# A nanobody against ribosomal protein bS18

The target was bS18 from Alphaproteobacteria, an RNA-binding protein of the small ribosomal subunit.

Target sequence: MRKNNLNAKTRSCPLEGVGADLINYKNIKLLEQFVSERGKILPSRITGVHAKKQRALKKEIKRARALALLPYEYI

Starting nanobody sequence: QVQLQESGGGLVQAGGSLRLSCAASGSISSINFMGWYRQAPGKEREFVAGISDLGIKYYADSVKGRFTISRDNDTVYLQMNSLKPEDTAVYYCAAARFLGRLLSGRPDYWGQGTQVTVSS

Predicted structure:
């Protein structure tokens, strides 16, 4: 495995200036940026997202999936 | 197929500035994320900055506050200010459909690279 994945702990949070109200299940374009090609939620060590906003992303992505607005996997 | 062409590299004294450009052409409708990696001699290629088609910006901590990424259609720019000798590297443009590929060093496309040299 390449050490590139460990560089995430040296990244700034990309959502620092994004209001928490924009992290919601209806904002599909935002949410889908934080899932992989396999539909997995990208870990914060990769994206640099703060713990609080990471929890919000996870919650709202799961909600969007339950409502069939996002897939569980792209395959 | 997507082609990425970097420009704007060069030699600059420490404290100086450079602006890199990367123009994407070809089948670009599927490219949602663009960004920059760099590789110094003897080191692994490392993430510098990225930008999404929504304008969300991603920075390595080592460059935040000094470098600014921006995007105008299919061209991505990296404004590099307050340059230090440790910024010396070949800078590679990268593009990907998925953020995870861009941020994990596995983009769908790489440019050929442009040399940035910062002298003290």

The site on the target spanned a loop from T10 to P14, a helical face bearing K29, Q33 and F34, a loop holding E37 and L42, and the helical residues I46 and T47. Numbering ran sequentially along each chain, with no antibody scheme.

All complexes were modeled, and the binding outcomes were predicted from them rather than measured. Each trial made substitutions in the parent, the best nanobody so far, and was compared with it.

## CDR2 and the neighboring loops

The first trial made I56S in CDR2, where isoleucine had rested against target P14. Computed scoring placed the variant about level with the parent, which was kept. Serine only grazed the proline, and the nanobody sat in a different pose. The shift may have offset the lost contact, so the position was not necessarily unimportant.

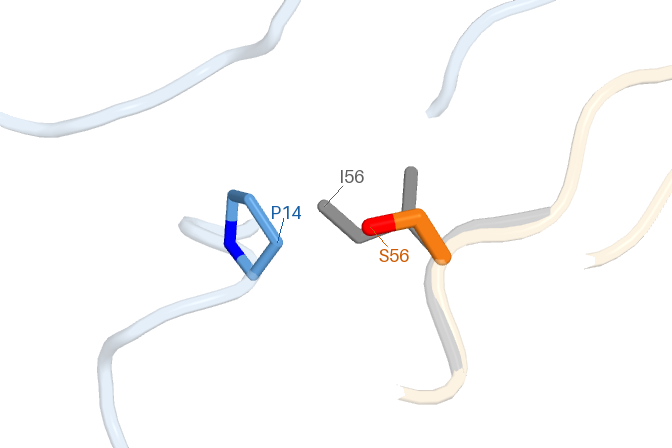
I56S beside target P14, with the old binder laid onto the new pose, the old side chain gray, the new one orange and target residues blue. Here and below, any dashes link polar atoms that lie close in one sampled model; the text follows the consensus of the predictions, so the two can differ.

Next came D53T/L99Q/L103Y/G105Q. D53 had hydrogen-bonded to target Q33, and L99 had lain against target Q33, F34 and L42. L103 had touched target R11, I46 and T47, with a backbone hydrogen bond to R11, while G105 had no lasting partner. The variant's predicted engagement faded, and it was dropped. No reliable pose emerged. Disturbing both leucines' nonpolar contacts was a plausible cause, but no substitution could be singled out.

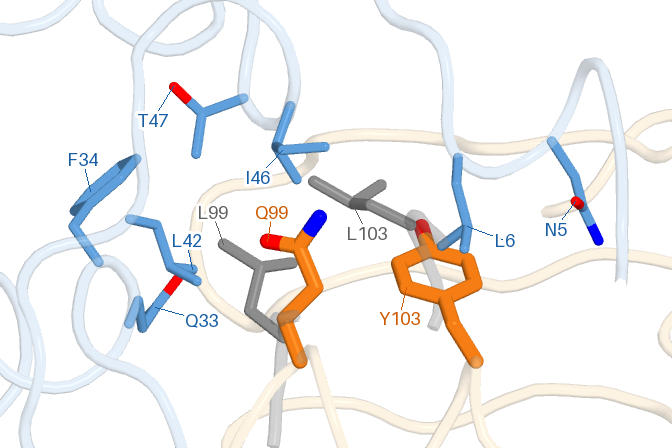
L99Q and L103Y near target Q33, F34, L42, I46 and T47.

S52T/I56V changed a serine hydrogen-bonded to target Q33 and the isoleucine beside target P14. Swapping in this pair was predicted to leave a far weaker binder, and the parent stayed. The model could not place the variant with confidence. Since position 56 had tolerated serine, suspicion fell on threonine's extra methyl group crowding position 52, although S52T was never tested alone.

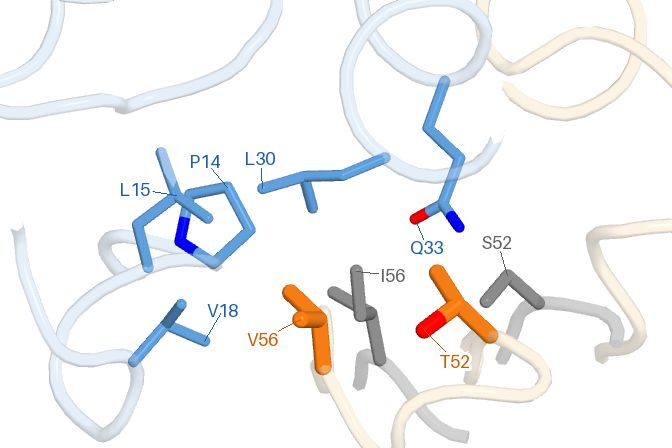
S52T and I56V with target P14, L30 and Q33.

## CDR1 and the tip of CDR3

In F33Y/K57I/F98N/R101Y, the nanobody's F33 had leaned on target Q33, and K57 had skimmed target P14. F98 had lain against target E37, with which R101 formed a salt bridge. Scoring put predicted binding far below the parent's, and the variant was discarded. Its pose was uncertain. Losing both the positive charge and the original ring beside E37 may have contributed.

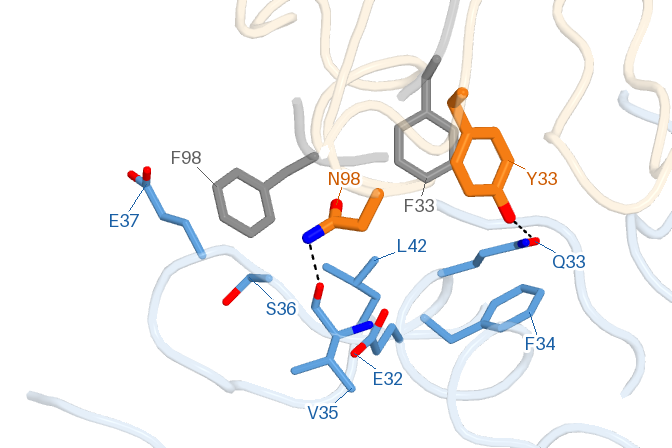
F33Y and F98N with target Q33, F34, S36 and E37.

F33L/G105L replaced the ring against target Q33 and a glycine that made no regular contact. Engagement was predicted to weaken, so neither was retained. No dependable pose was found. Leucine lacks a flat face to lay against glutamine's amide, but its effect could not be separated from that of G105L.

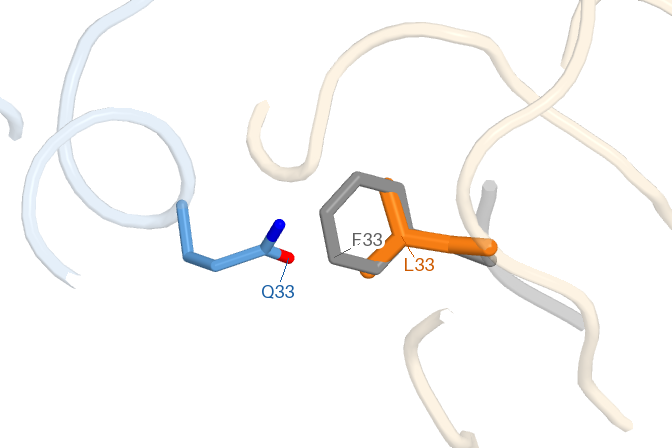
F33L next to target Q33.

L99K changed only the CDR3 leucine nestled among target Q33, F34 and L42. Swapping in lysine gave a much weaker predicted binder, which was set aside. The modeling settled on no convincing pose. A charge is costly to bury against phenylalanine and leucine, so this patch probably required a nonpolar partner.

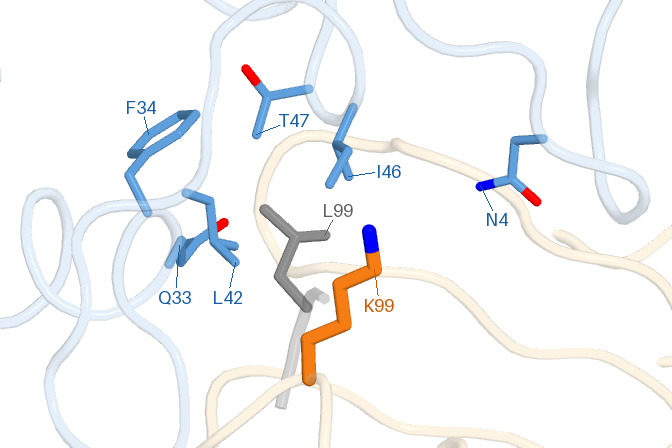
L99K among target Q33, F34 and L42.

F98I/L99V put beta-branched residues in place of the ring beside target E37 and that same leucine. The pair scored far below the parent in predicted binding and was not kept. Again, the pose was unresolved. Both replacements were hydrophobic, suggesting that reach and shape also mattered at this part of the loop.

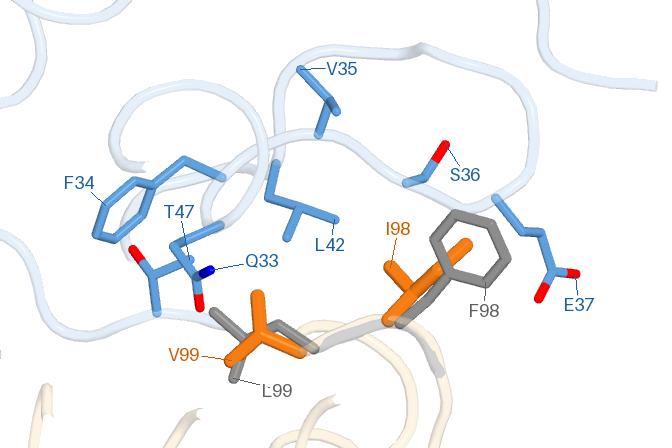
F98I and L99V with target F34, S36, E37 and L42.

## The helical face and target P14

L54I altered a CDR2 leucine that had touched target K29 and Q33. The variant's predicted engagement intensified, and it became the parent. Isoleucine met the same residues, so the contacts did not explain the gain. Its branching may have fitted their side-chain carbons better or steadied the loop.

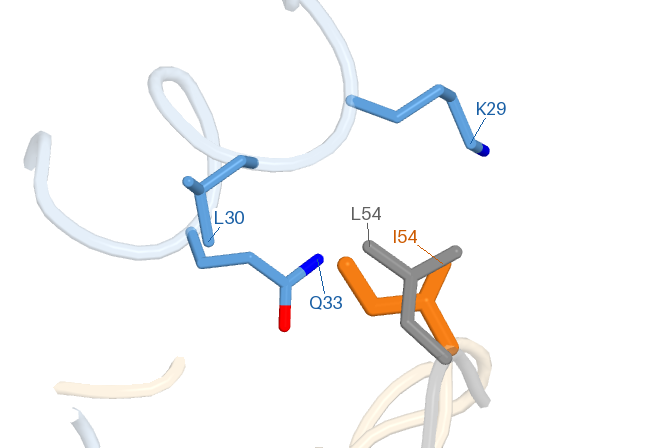
L54I with target K29, L30 and Q33.

Y58R/Y59F/L99I/L103I followed. Y58 had covered target P14, and Y59 had made a backbone-to-backbone hydrogen bond with target S12. L99 had faced the target's F34/L42 patch, and L103 its R11, I46 and T47. Swapping in this set was expected to weaken binding greatly, and the parent stood. No trustworthy pose was obtained. Removing a ring from the proline or reshaping either leucine could have been responsible.

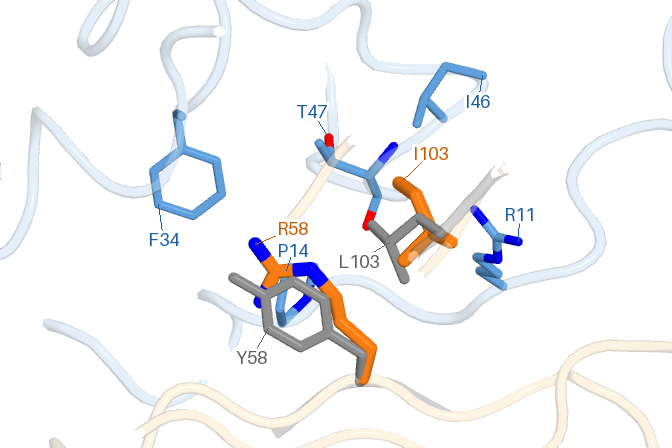
Y58R and L103I near target R11, P14, F34, I46 and T47, with the variant laid onto the earlier design's pose.

N32K/Y58F changed a CDR1 asparagine with no consistent partner and the tyrosine over target P14. Computed scoring placed the variant above the parent, and both substitutions were carried forward. The nanobody's K32 formed a salt bridge with target E32, while F58 kept P14 and also reached target F34. Complementary charge at the edge and a ring without a hydroxyl in a nonpolar spot could each have helped.

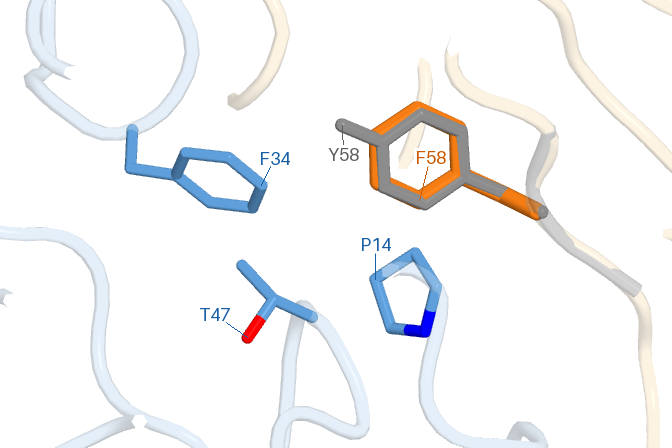
Y58F with target P14, F34 and T47.

## CDR3 around target I46 and L42

I56F/L103D replaced an isoleucine that now lay against target L30 and the leucine spanning target R11, I46 and T47. Predicted engagement fell sharply, and the variant was dropped. It could not be positioned reliably. Despite the nearby arginine, aspartate probably suited the surface of I46 poorly, and the larger ring at 56 may have caused crowding.

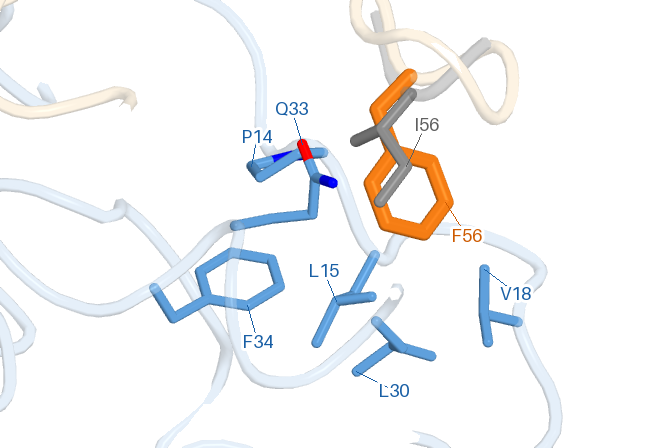
I56F with target P14, L15, L30 and F34.

L103T changed that leucine alone, with its contacts to target R11, I46 and T47. Swapping in threonine left a far weaker predicted binder, so leucine stayed. T103 hydrogen-bonded to the backbone of target I46 but lost the leucine's packing and the backbone bond to R11. Framework F47 also lost target R11. Elsewhere, I54, I56 and L99 picked up target L30, P14 and T47, respectively. These gains apparently could not replace a leucine that braced the R11 loop against the I46 region.

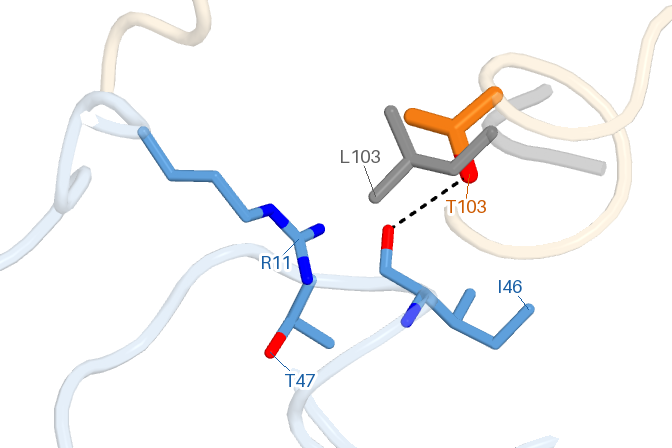
L103T with target R11, I46 and T47.

I28T/S30G/S104L/G105E altered CDR1 and CDR3 residues that had no persistent contact with the target. Scoring predicted tighter binding than the parent's, and the variant took its place. Only L104 gained a partner, settling against target I46. Extending the nonpolar surface beside L103 was the likeliest explanation, although the other substitutions may have influenced loop shape.

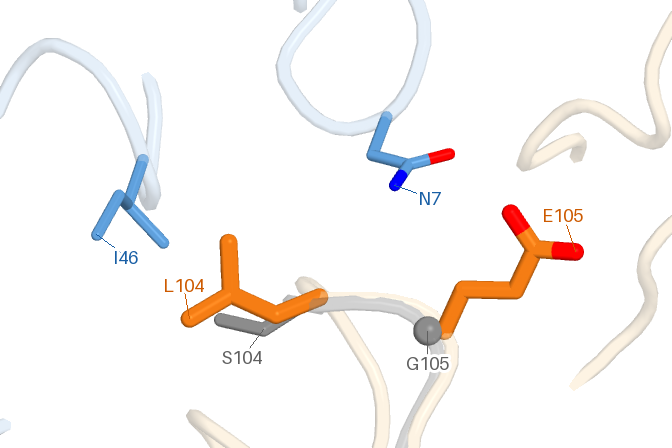
S104L and G105E with target N7 and I46.

G100R replaced a glycine that had just brushed target L42. Predicted engagement remained about steady, and the parent was kept. Arginine lay against L42, while I54 gained target L30 and R101 added packing with target E37. There seemed to be room for a long side chain, but the extra contacts brought no clear benefit.

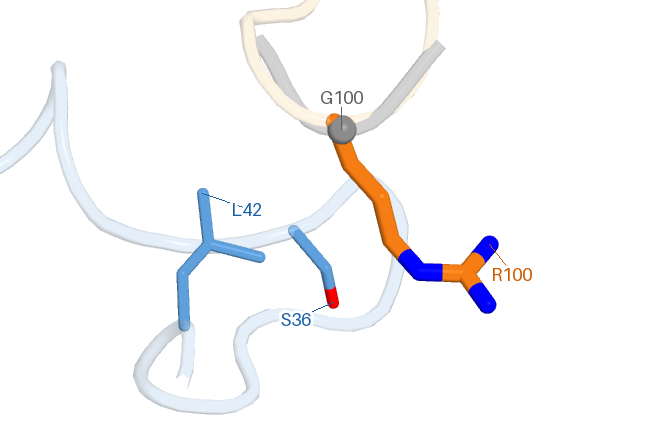
G100R beside target S36 and L42.

## CDR2 and the loop at target E37

I54F/K57R/F58Y/Y59I reworked CDR2. I54 had touched target K29 and Q33, and K57 had grazed target P14. F58 had contacted target P14 and F34, and Y59 had bonded to the backbone of target S12. Swapping in these residues was predicted to weaken binding, and none was kept. F54 traded Q33 for L30, and Y58 lost F34, while R57 and I59 behaved like their predecessors. D53 also lost its hydrogen bond to target Q33, and L103 lost target T47. The bulkier residue at 54 may have pushed CDR2 away from Q33, though it was not tested alone.

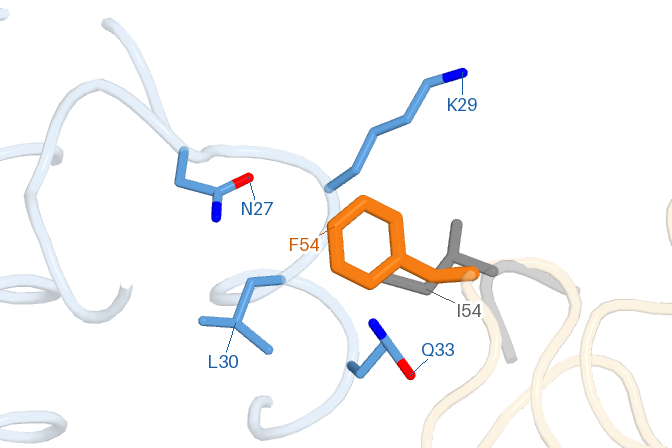
I54F with target N27, K29, L30 and Q33.

I54L/R101S/L104S/E105G restored three starting residues and replaced the arginine paired with target E37. I54 had touched target K29 and Q33, L104 had met target I46, and E105 had been unengaged. Scoring put predicted binding below the parent's, which remained in place. L54 kept the same partners, but S101, S104 and G105 had no stable ones. The lost salt bridge, the lost I46 contact and the reversal of L54I could all have contributed.

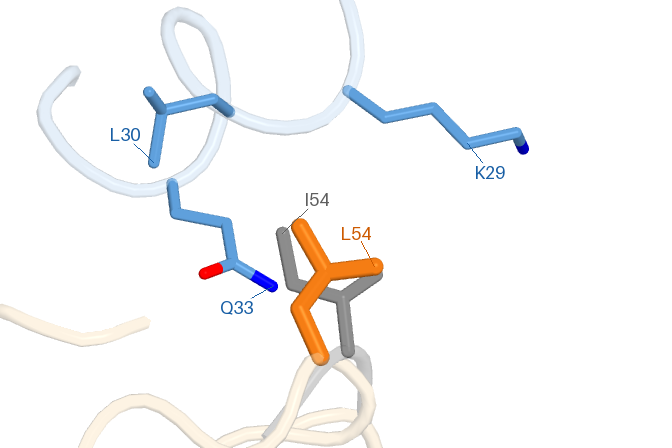
I54L with target K29, L30 and Q33.

F98I changed only the ring lying against target E37. The variant's predicted engagement faded, and phenylalanine was retained. Isoleucine still touched E37 and added target S36, so a lost partner did not explain the decline. A broad, flat ring may have covered this loop better, consistent with the poorer predictions for the earlier combinations containing F98N or F98I.

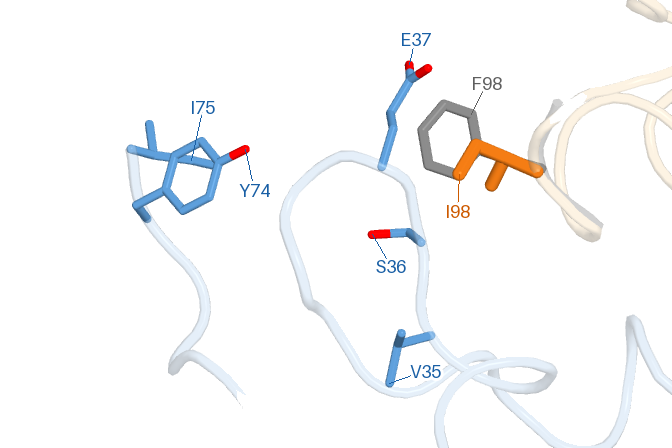
F98I with target V35, S36 and E37.

## The interface as a whole

The best design overall carried I28T/S30G/N32K/L54I/Y58F/S104L/G105E. It was predicted to bind far better than the starting nanobody, with moderate confidence in its modeled interface.

Final nanobody sequence: QVQLQESGGGLVQAGGSLRLSCAASGSTSGIKFMGWYRQAPGKEREFVAGISDIGIKFYADSVKGRFTISRDNDTVYLQMNSLKPEDTAVYYCAAARFLGRLLLERPDYWGQGTQVTVSS

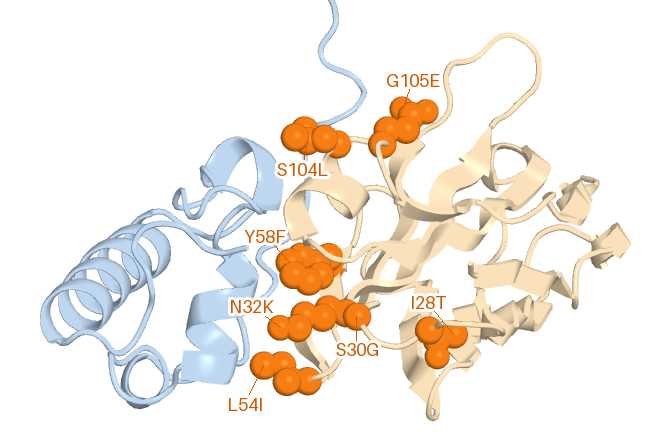
The whole final complex, with the target pale blue, the binder pale orange and side chains that differ from the start as orange spheres.

The predictions favored well-fitted nonpolar side chains at the center: the binder's L99 against target F34 and L42, L103 against target R11, I46 and T47, F98 beside target E37, and I54 against target K29 and Q33. Single substitutions supported each of these choices. Phenylalanine at 58, over target P14 and F34, and leucine at 104, on target I46, were favored only within combinations.

Around this center, the favored design used S52 and D53 to hydrogen-bond to target Q33, with the binder's F33 alongside. Y59 and D61 held the target's T10–S12 loop through backbone hydrogen bonds. The binder's K32, K64 and R101 paired with target E32, E16 and E37, respectively, though none of these salt bridges was tested in isolation.

The predictions argued against a charge at 99, a small polar residue at 103 and trading the ring at 98 for a branched side chain. They favored keeping those anchors intact and adding nonpolar surface or complementary charge at their edges, bearing in mind that a new contact alone did not ensure better predicted binding.